Mutations in a minibinder against a Katanobacteria UPF0102 protein

A tryptophan in a loop is the landmark of this site on UPF0102 protein XU08_C0002G0095, from Katanobacteria. Beside it runs a helical stretch rich in basic and polar side chains, and an 86-residue minibinder lies against both. All structures and binding outcomes here are computational predictions, with no experimental measurement behind them.

Target sequence: MDIGSYGENLARKFLEKKGFKLIEKNFKTPRWGEIDLVMRDGDTLVFVEVKTRSGSAAMLYGGPLGSINYHKMKSIQRAAQFFISSKNLNQEAARLDAVSIIVPDTGEPEIEHFPSISKL

Starting binder: HKGISLEEYAAINLRPAMKKALKGDKLSNETKQRVTDVVVANFDKIPPADTAGEILAAAGLDLTGDELDVIMDGGLELYLEWRRSQ

This is the structural model for those sequences.
Amino acid sequence: MDIGSYGENLARKFLEKKGFKLIEKNFKTPRWGEIDLVMRDGDTLVFVEVKTRSGSAAMLYGGPLGSINYHKMKSIQRAAQFFISSKNLNQEAARLDAVSIIVPDTGEPEIEHFPSISKL
Amino acid sequence: HKGISLEEYAAINLRPAMKKALKGDKLSNETKQRVTDVVVANFDKIPPADTAGEILAAAGLDLTGDELDVIMDGGLELYLEWRRSQ
């Protein structure tokens, strides 16, 4: 399991402990990007971007998320719109969240959840 | 009755949609035509980690992020229009 898949599993379990329910992992669209996790927080669809970094890289650059640049944000938004349309969920409340995972050389991963990084 | 498939809808509407999306004066007409041809030829492909940017780059078309957003937004709007017509 690579570090990205490891981080996605940690993010999923972390959010499940907060009461979120998993809908789908690694949702891929034909050409409009992909979504790391699709979850529900109550009645709200939550599209989750997972950012996983090693402890040494995180200590040198950026905060918990680093920068999610404008074009990456647009890609995630497009994939979310595709998901909503393809599943006939257009009337559902939806948002984008991010989860930062820092995997240290020793010790437990640091996990931080950032709700509502974008509206849909 | 049944609606038409996305493939049938795109066969009719994708070239006009790309022409509309690329209407600005940022690219030469030759480049716009090449971009359109690549997009049309690859509309049905599903590259999970790859985007239209990688497909276009493999065809020798290195577009800016803003140019790629225009193309991606145009393609998504075509899909959404098709979905609404179902």

Each variant is made from, and compared with, the template, meaning the best design so far. Mutated positions always belong to the binder.

We begin with R to E at position 83, in helix 4, where the arginine hydrogen-bonds to target S85 and N88. Predicted binding is weaker. No reliable pose emerges, but glutamate cannot donate arginine's hydrogen bonds, which probably matters.

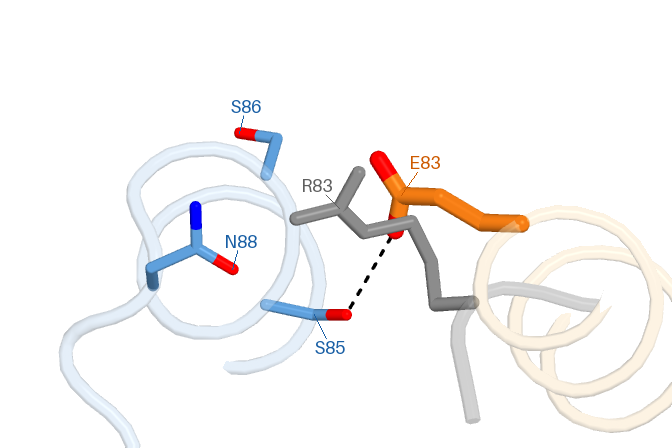
R to E at position 83 near target S85, S86 and N88, with the old side chain gray, the new one orange and target residues blue. Each close-up shows one of several predicted models, with close polar atoms joined by dashes; the description keeps to bonds found in a majority of the models.

Next come M to F at position 72 and Y to Q at position 79. The methionine rests against target W32 and R78, the tyrosine against W32 and F82. The pair makes predicted binding much weaker and leaves the pose uncertain. Either mutation could spoil the fit around the tryptophan.

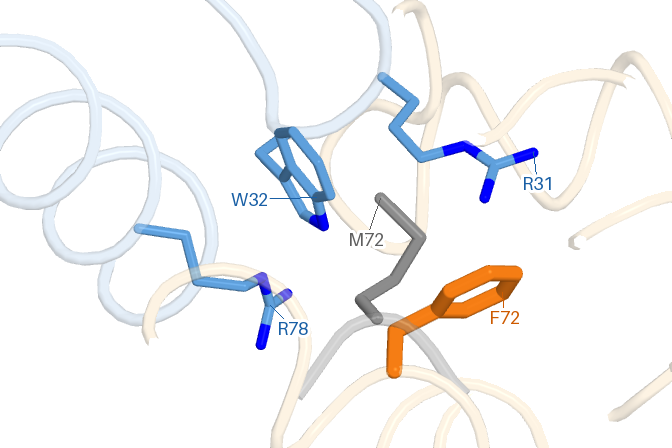
M to F at position 72, overlaid on the template's pose, with target R31, W32 and R78.

V to E at position 39 accompanies L to W at position 76. The valine has no steady target partner, while the leucine nestles among target W32, R78 and Q81. Predicted binding is far weaker, with no dependable pose. Tryptophan may be too bulky there, or the glutamate may disturb helix 2.

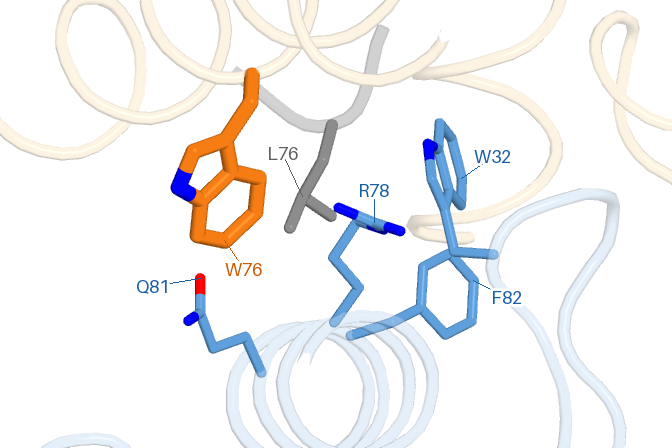
L to W at position 76, overlaid on the template's pose, with target W32, R78, Q81 and F82.

M to Q at position 72 and R to K at position 83 replace the methionine lying against target W32 and R78 and the arginine bonded to target S85 and N88. Much weaker binding is predicted, and the binder cannot be placed reliably. Glutamine may be too polar for the methionine's seat, or lysine may fail to reproduce arginine's spread of hydrogen bonds.

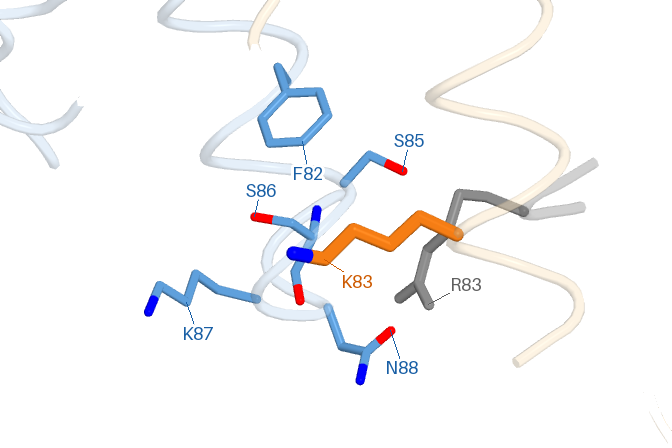
R to K at position 83, overlaid on the template's pose, with target F82, S85, S86 and N88.

K to V at position 45 and L to T at position 80 alter residues that only graze the target, at P30 and at Q81 and S85 respectively. The result is much weaker predicted binding and an unresolved pose. Such light contacts explain little, though both new residues are beta-branched and could destabilize their helices.

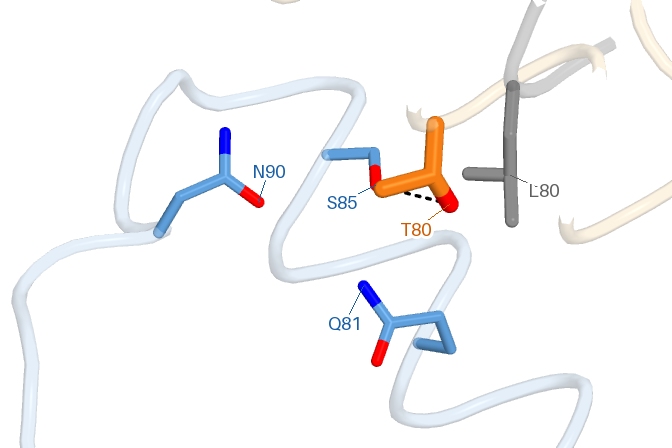
L to T at position 80, with target Q81, S85 and N90.

Another variant combines L to G at position 63, a loop residue without steady target contact, and G to L at position 65, which brushes target H71. Binding is predicted to be weaker. Without a trustworthy pose, I can only suspect a disturbed entry into helix 4.

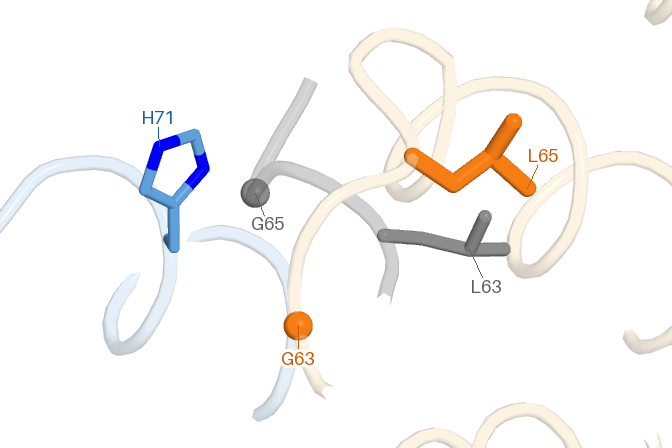
G to L at position 65 and L to G at position 63, overlaid on the template's pose, with target H71.

P to N at position 48 replaces a loop proline that has no steady target partner. Predicted binding is much stronger, and this becomes the template. The asparagine only skims target R31, while binder I46 and M72 stop packing against target P30 and W32 respectively. The contacts do not explain the gain; perhaps the loop settles more easily without proline.

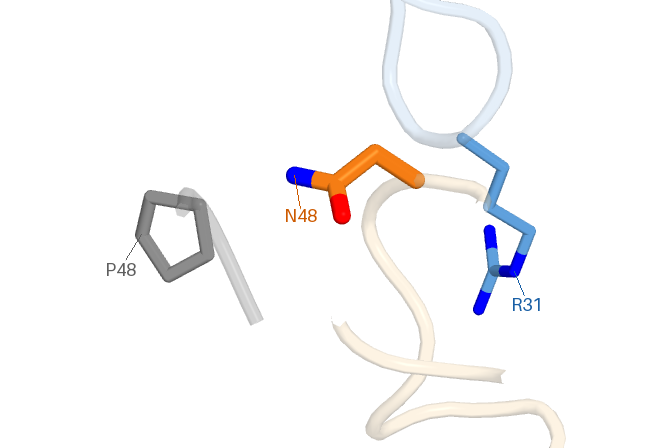
P to N at position 48, with the old binder overlaid on the new pose beside target R31.

L to S at position 80 changes just the leucine that grazes target Q81 and S85. Predicted binding becomes far weaker. The serine hydrogen-bonds to target S85, but binder R83 trades its bonds to the S85 side chain and N88 for one to the target's S86 backbone. Leucine may help hold that network in place, consistent with the earlier threonine variant.

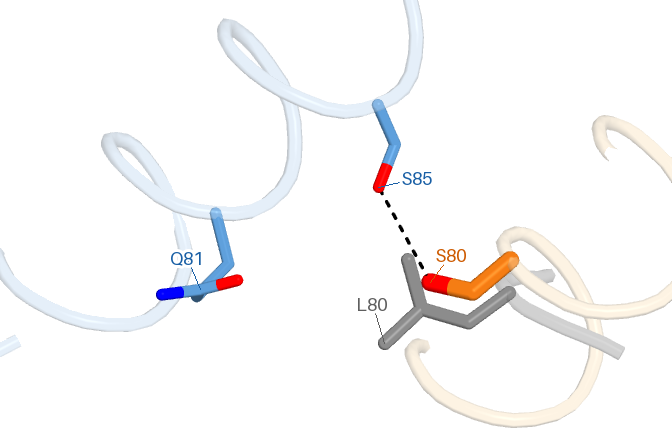
L to S at position 80, with target Q81 and S85.

L to G at position 80 and R to F at position 83 together replace that leucine and the arginine bonded to target S85 and N88. Much weaker predicted binding follows, with no settled pose. Glycine may loosen the helix, and a phenyl ring cannot supply arginine's hydrogen bonds.

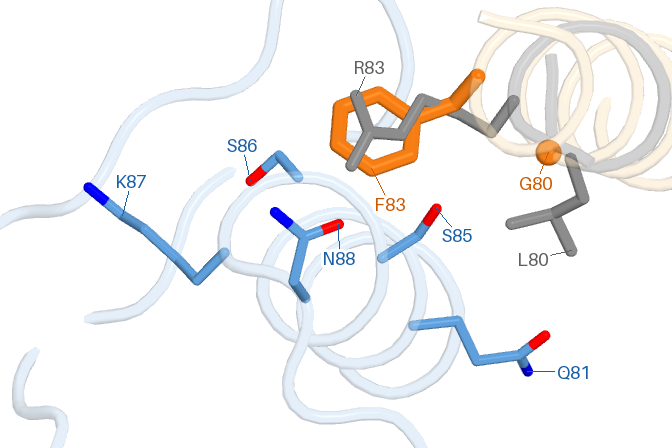
R to F at position 83 and L to G at position 80, overlaid on the template's pose, with target Q81, S85 and N88.

P to S at position 47 comes with A to Q at position 49. The proline lightly meets the target loop from P30 to G33, and the alanine has no steady contact. Predicted binding is stronger, so both mutations join the template. The serine brushes target P30 and R31, the glutamine just reaches target R78, and binder I46 gains a backbone hydrogen bond to target R31. A freer loop may permit that bond, though neither mutation can be credited alone.

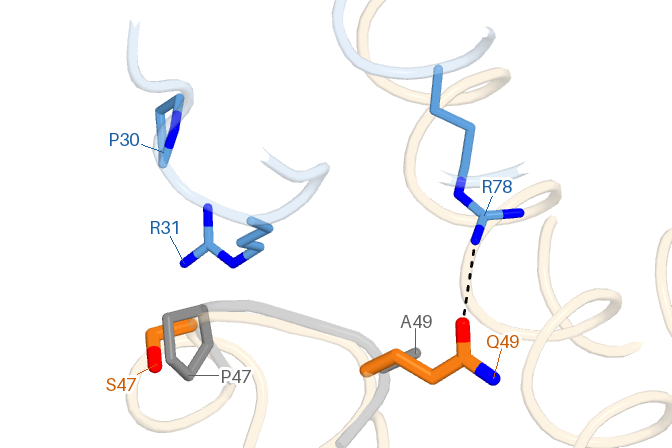
P to S at position 47 and A to Q at position 49, with target P30, R31 and R78.

D to W at position 66 and L to T at position 76 replace an aspartate skirting target Y70 and H71 and the leucine among target W32, R78 and Q81. Predicted binding is far weaker and the placement unclear. Threonine may underfill the space that tryptophan perhaps overfills, but neither is tested alone at position 76.

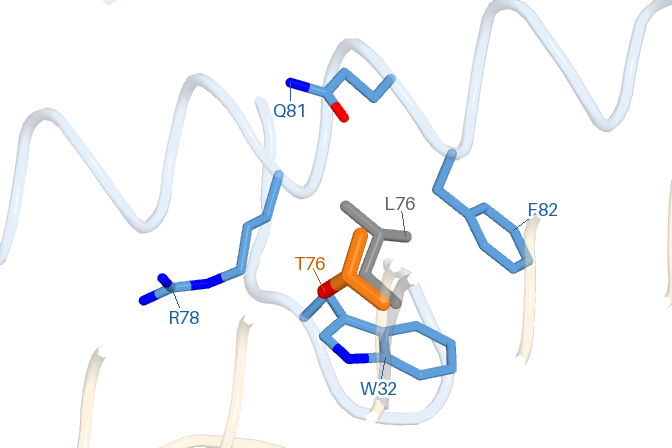
L to T at position 76, overlaid on the template's pose, with target W32, R78, Q81 and F82.

I to W at position 46 is paired with D to Q at position 69. The isoleucine has its backbone bond to target R31; the aspartate hydrogen-bonds to target H71, leans on K74 and forms a salt bridge with R78. This gives much weaker predicted binding and no reliable pose. Lost negative charge or a crowded loop could be responsible.

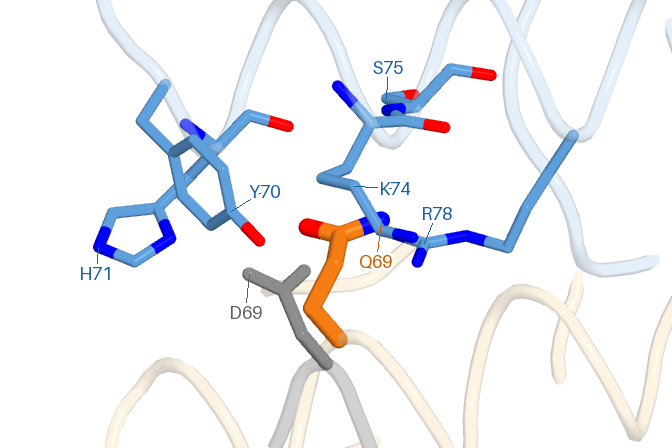
D to Q at position 69, overlaid on the template's pose, with target H71, K74 and R78.

Y to E at position 79 replaces the ring lying against target W32 and F82. Binding is predicted to be far weaker. The glutamate still touches both, adding a salt bridge to target R31 and a hydrogen bond to W32. However, binder F43, M72 and R83 lose backbone-mediated bonds to target R31, W32 and S85 respectively. The ring probably seats the helix in a way the new polar contacts cannot.

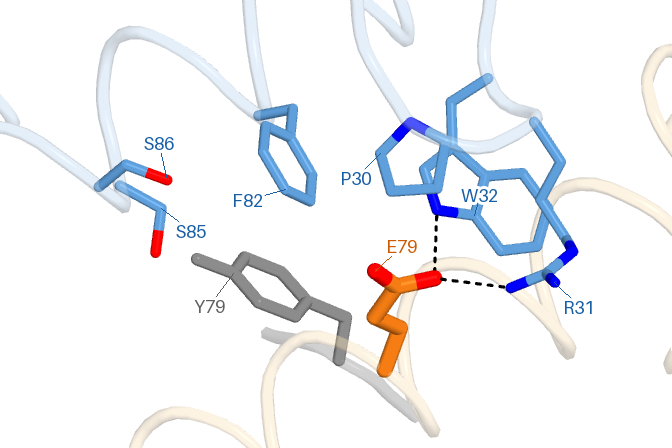
Y to E at position 79, with target R31, W32, F82 and S85.

F to L at position 43 goes with D to G at position 69. The phenylalanine lies against target R31 and shares a backbone hydrogen bond with it, while the aspartate engages target H71, K74 and R78. Predicted binding is much weaker, and the pose is undetermined. Losing the acid is again a plausible cause, though the missing ring may contribute.

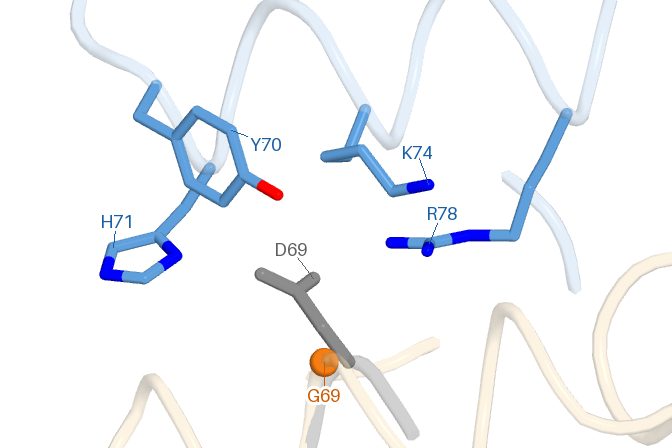
D to G at position 69, overlaid on the template's pose, with target H71, K74 and R78.

M to S at position 72 and R to N at position 83 shorten the residues facing target W32 and R78, and S85 and N88, respectively. Predicted binding comes out far weaker. Serine keeps the methionine's contacts, and asparagine still bonds to target S85 but misses N88. Reach or buried surface may be what is lacking.

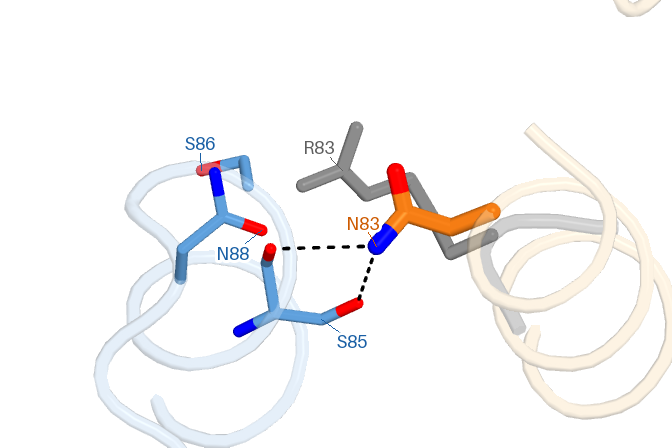
R to N at position 83, with target S85, S86 and N88.

D to T at position 44 and D to W at position 73 change one aspartate that grazes target R31 and another that forms salt bridges with target K74 and R78. The variant has much weaker predicted binding and no clear pose. A bulky, uncharged ring probably suits this basic patch poorly, although position 44 may share the blame.

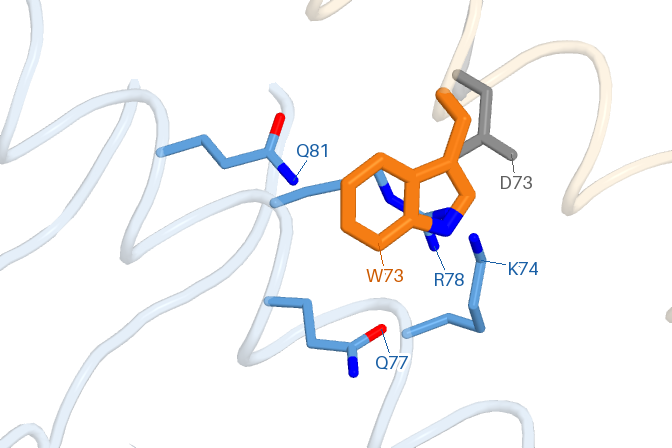
D to W at position 73, overlaid on the template's pose, with target K74, Q77, R78 and Q81.

L to F at position 6, in helix 1, and D to L at position 25, in a loop, involve residues without steady target contacts. Predicted binding is stronger, and both are kept. The phenylalanine now rests against target W32, while the leucine finds no steady partner. Aromatic packing is the likelier explanation, but the mutations are not tested separately.

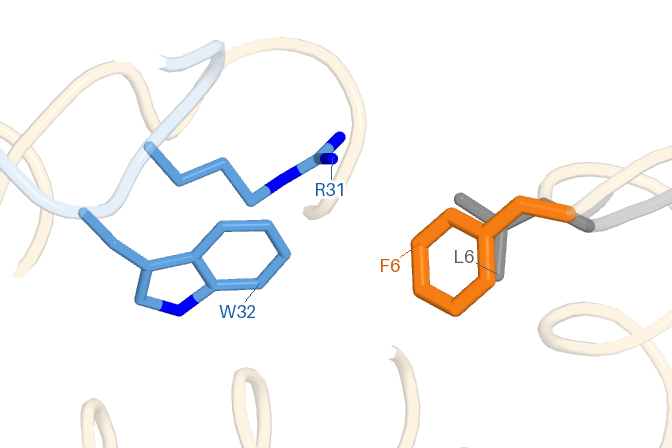
L to F at position 6, with target R31 and W32.

That variant is the best overall, with far stronger predicted binding than the start and a confidently modelled interface. It differs from the starting binder by carrying F6, L25, S47, N48 and Q49.

Final binder: HKGISFEEYAAINLRPAMKKALKGLKLSNETKQRVTDVVVANFDKISNQDTAGEILAAAGLDLTGDELDVIMDGGLELYLEWRRSQ

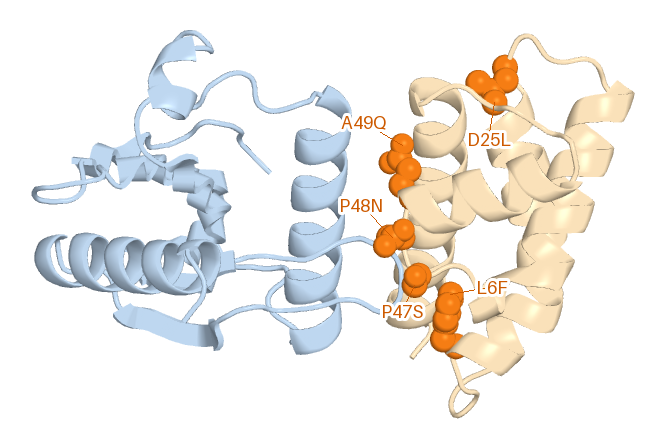
The final complex, with the target pale blue, the binder pale orange and side chains that differ from the start as orange spheres.

The predictions favor a binder whose helix 4 carries most of the interface. Acidic D69 and D73 meet the target's K74 and R78, while M72, a medium-sized hydrophobic L76 and an aromatic Y79 cover the surface formed by target W32, R78, Q81 and F82. Binder R83 offers a long hydrogen-bond donor to target S85 and N88, with leucine preferred nearby at position 80. Outside that helix, the favored design sets F43 against target R31 and F6 against target W32, and has polar residues in place of prolines at 47 and 48.

The clearest things to avoid, on these predictions, are glutamate at 79 or 83 and serine at 80. Paired mutations also argue, less directly, against removing the acids at 69 and 73 or changing the size and character of the side chains at 72 and 76.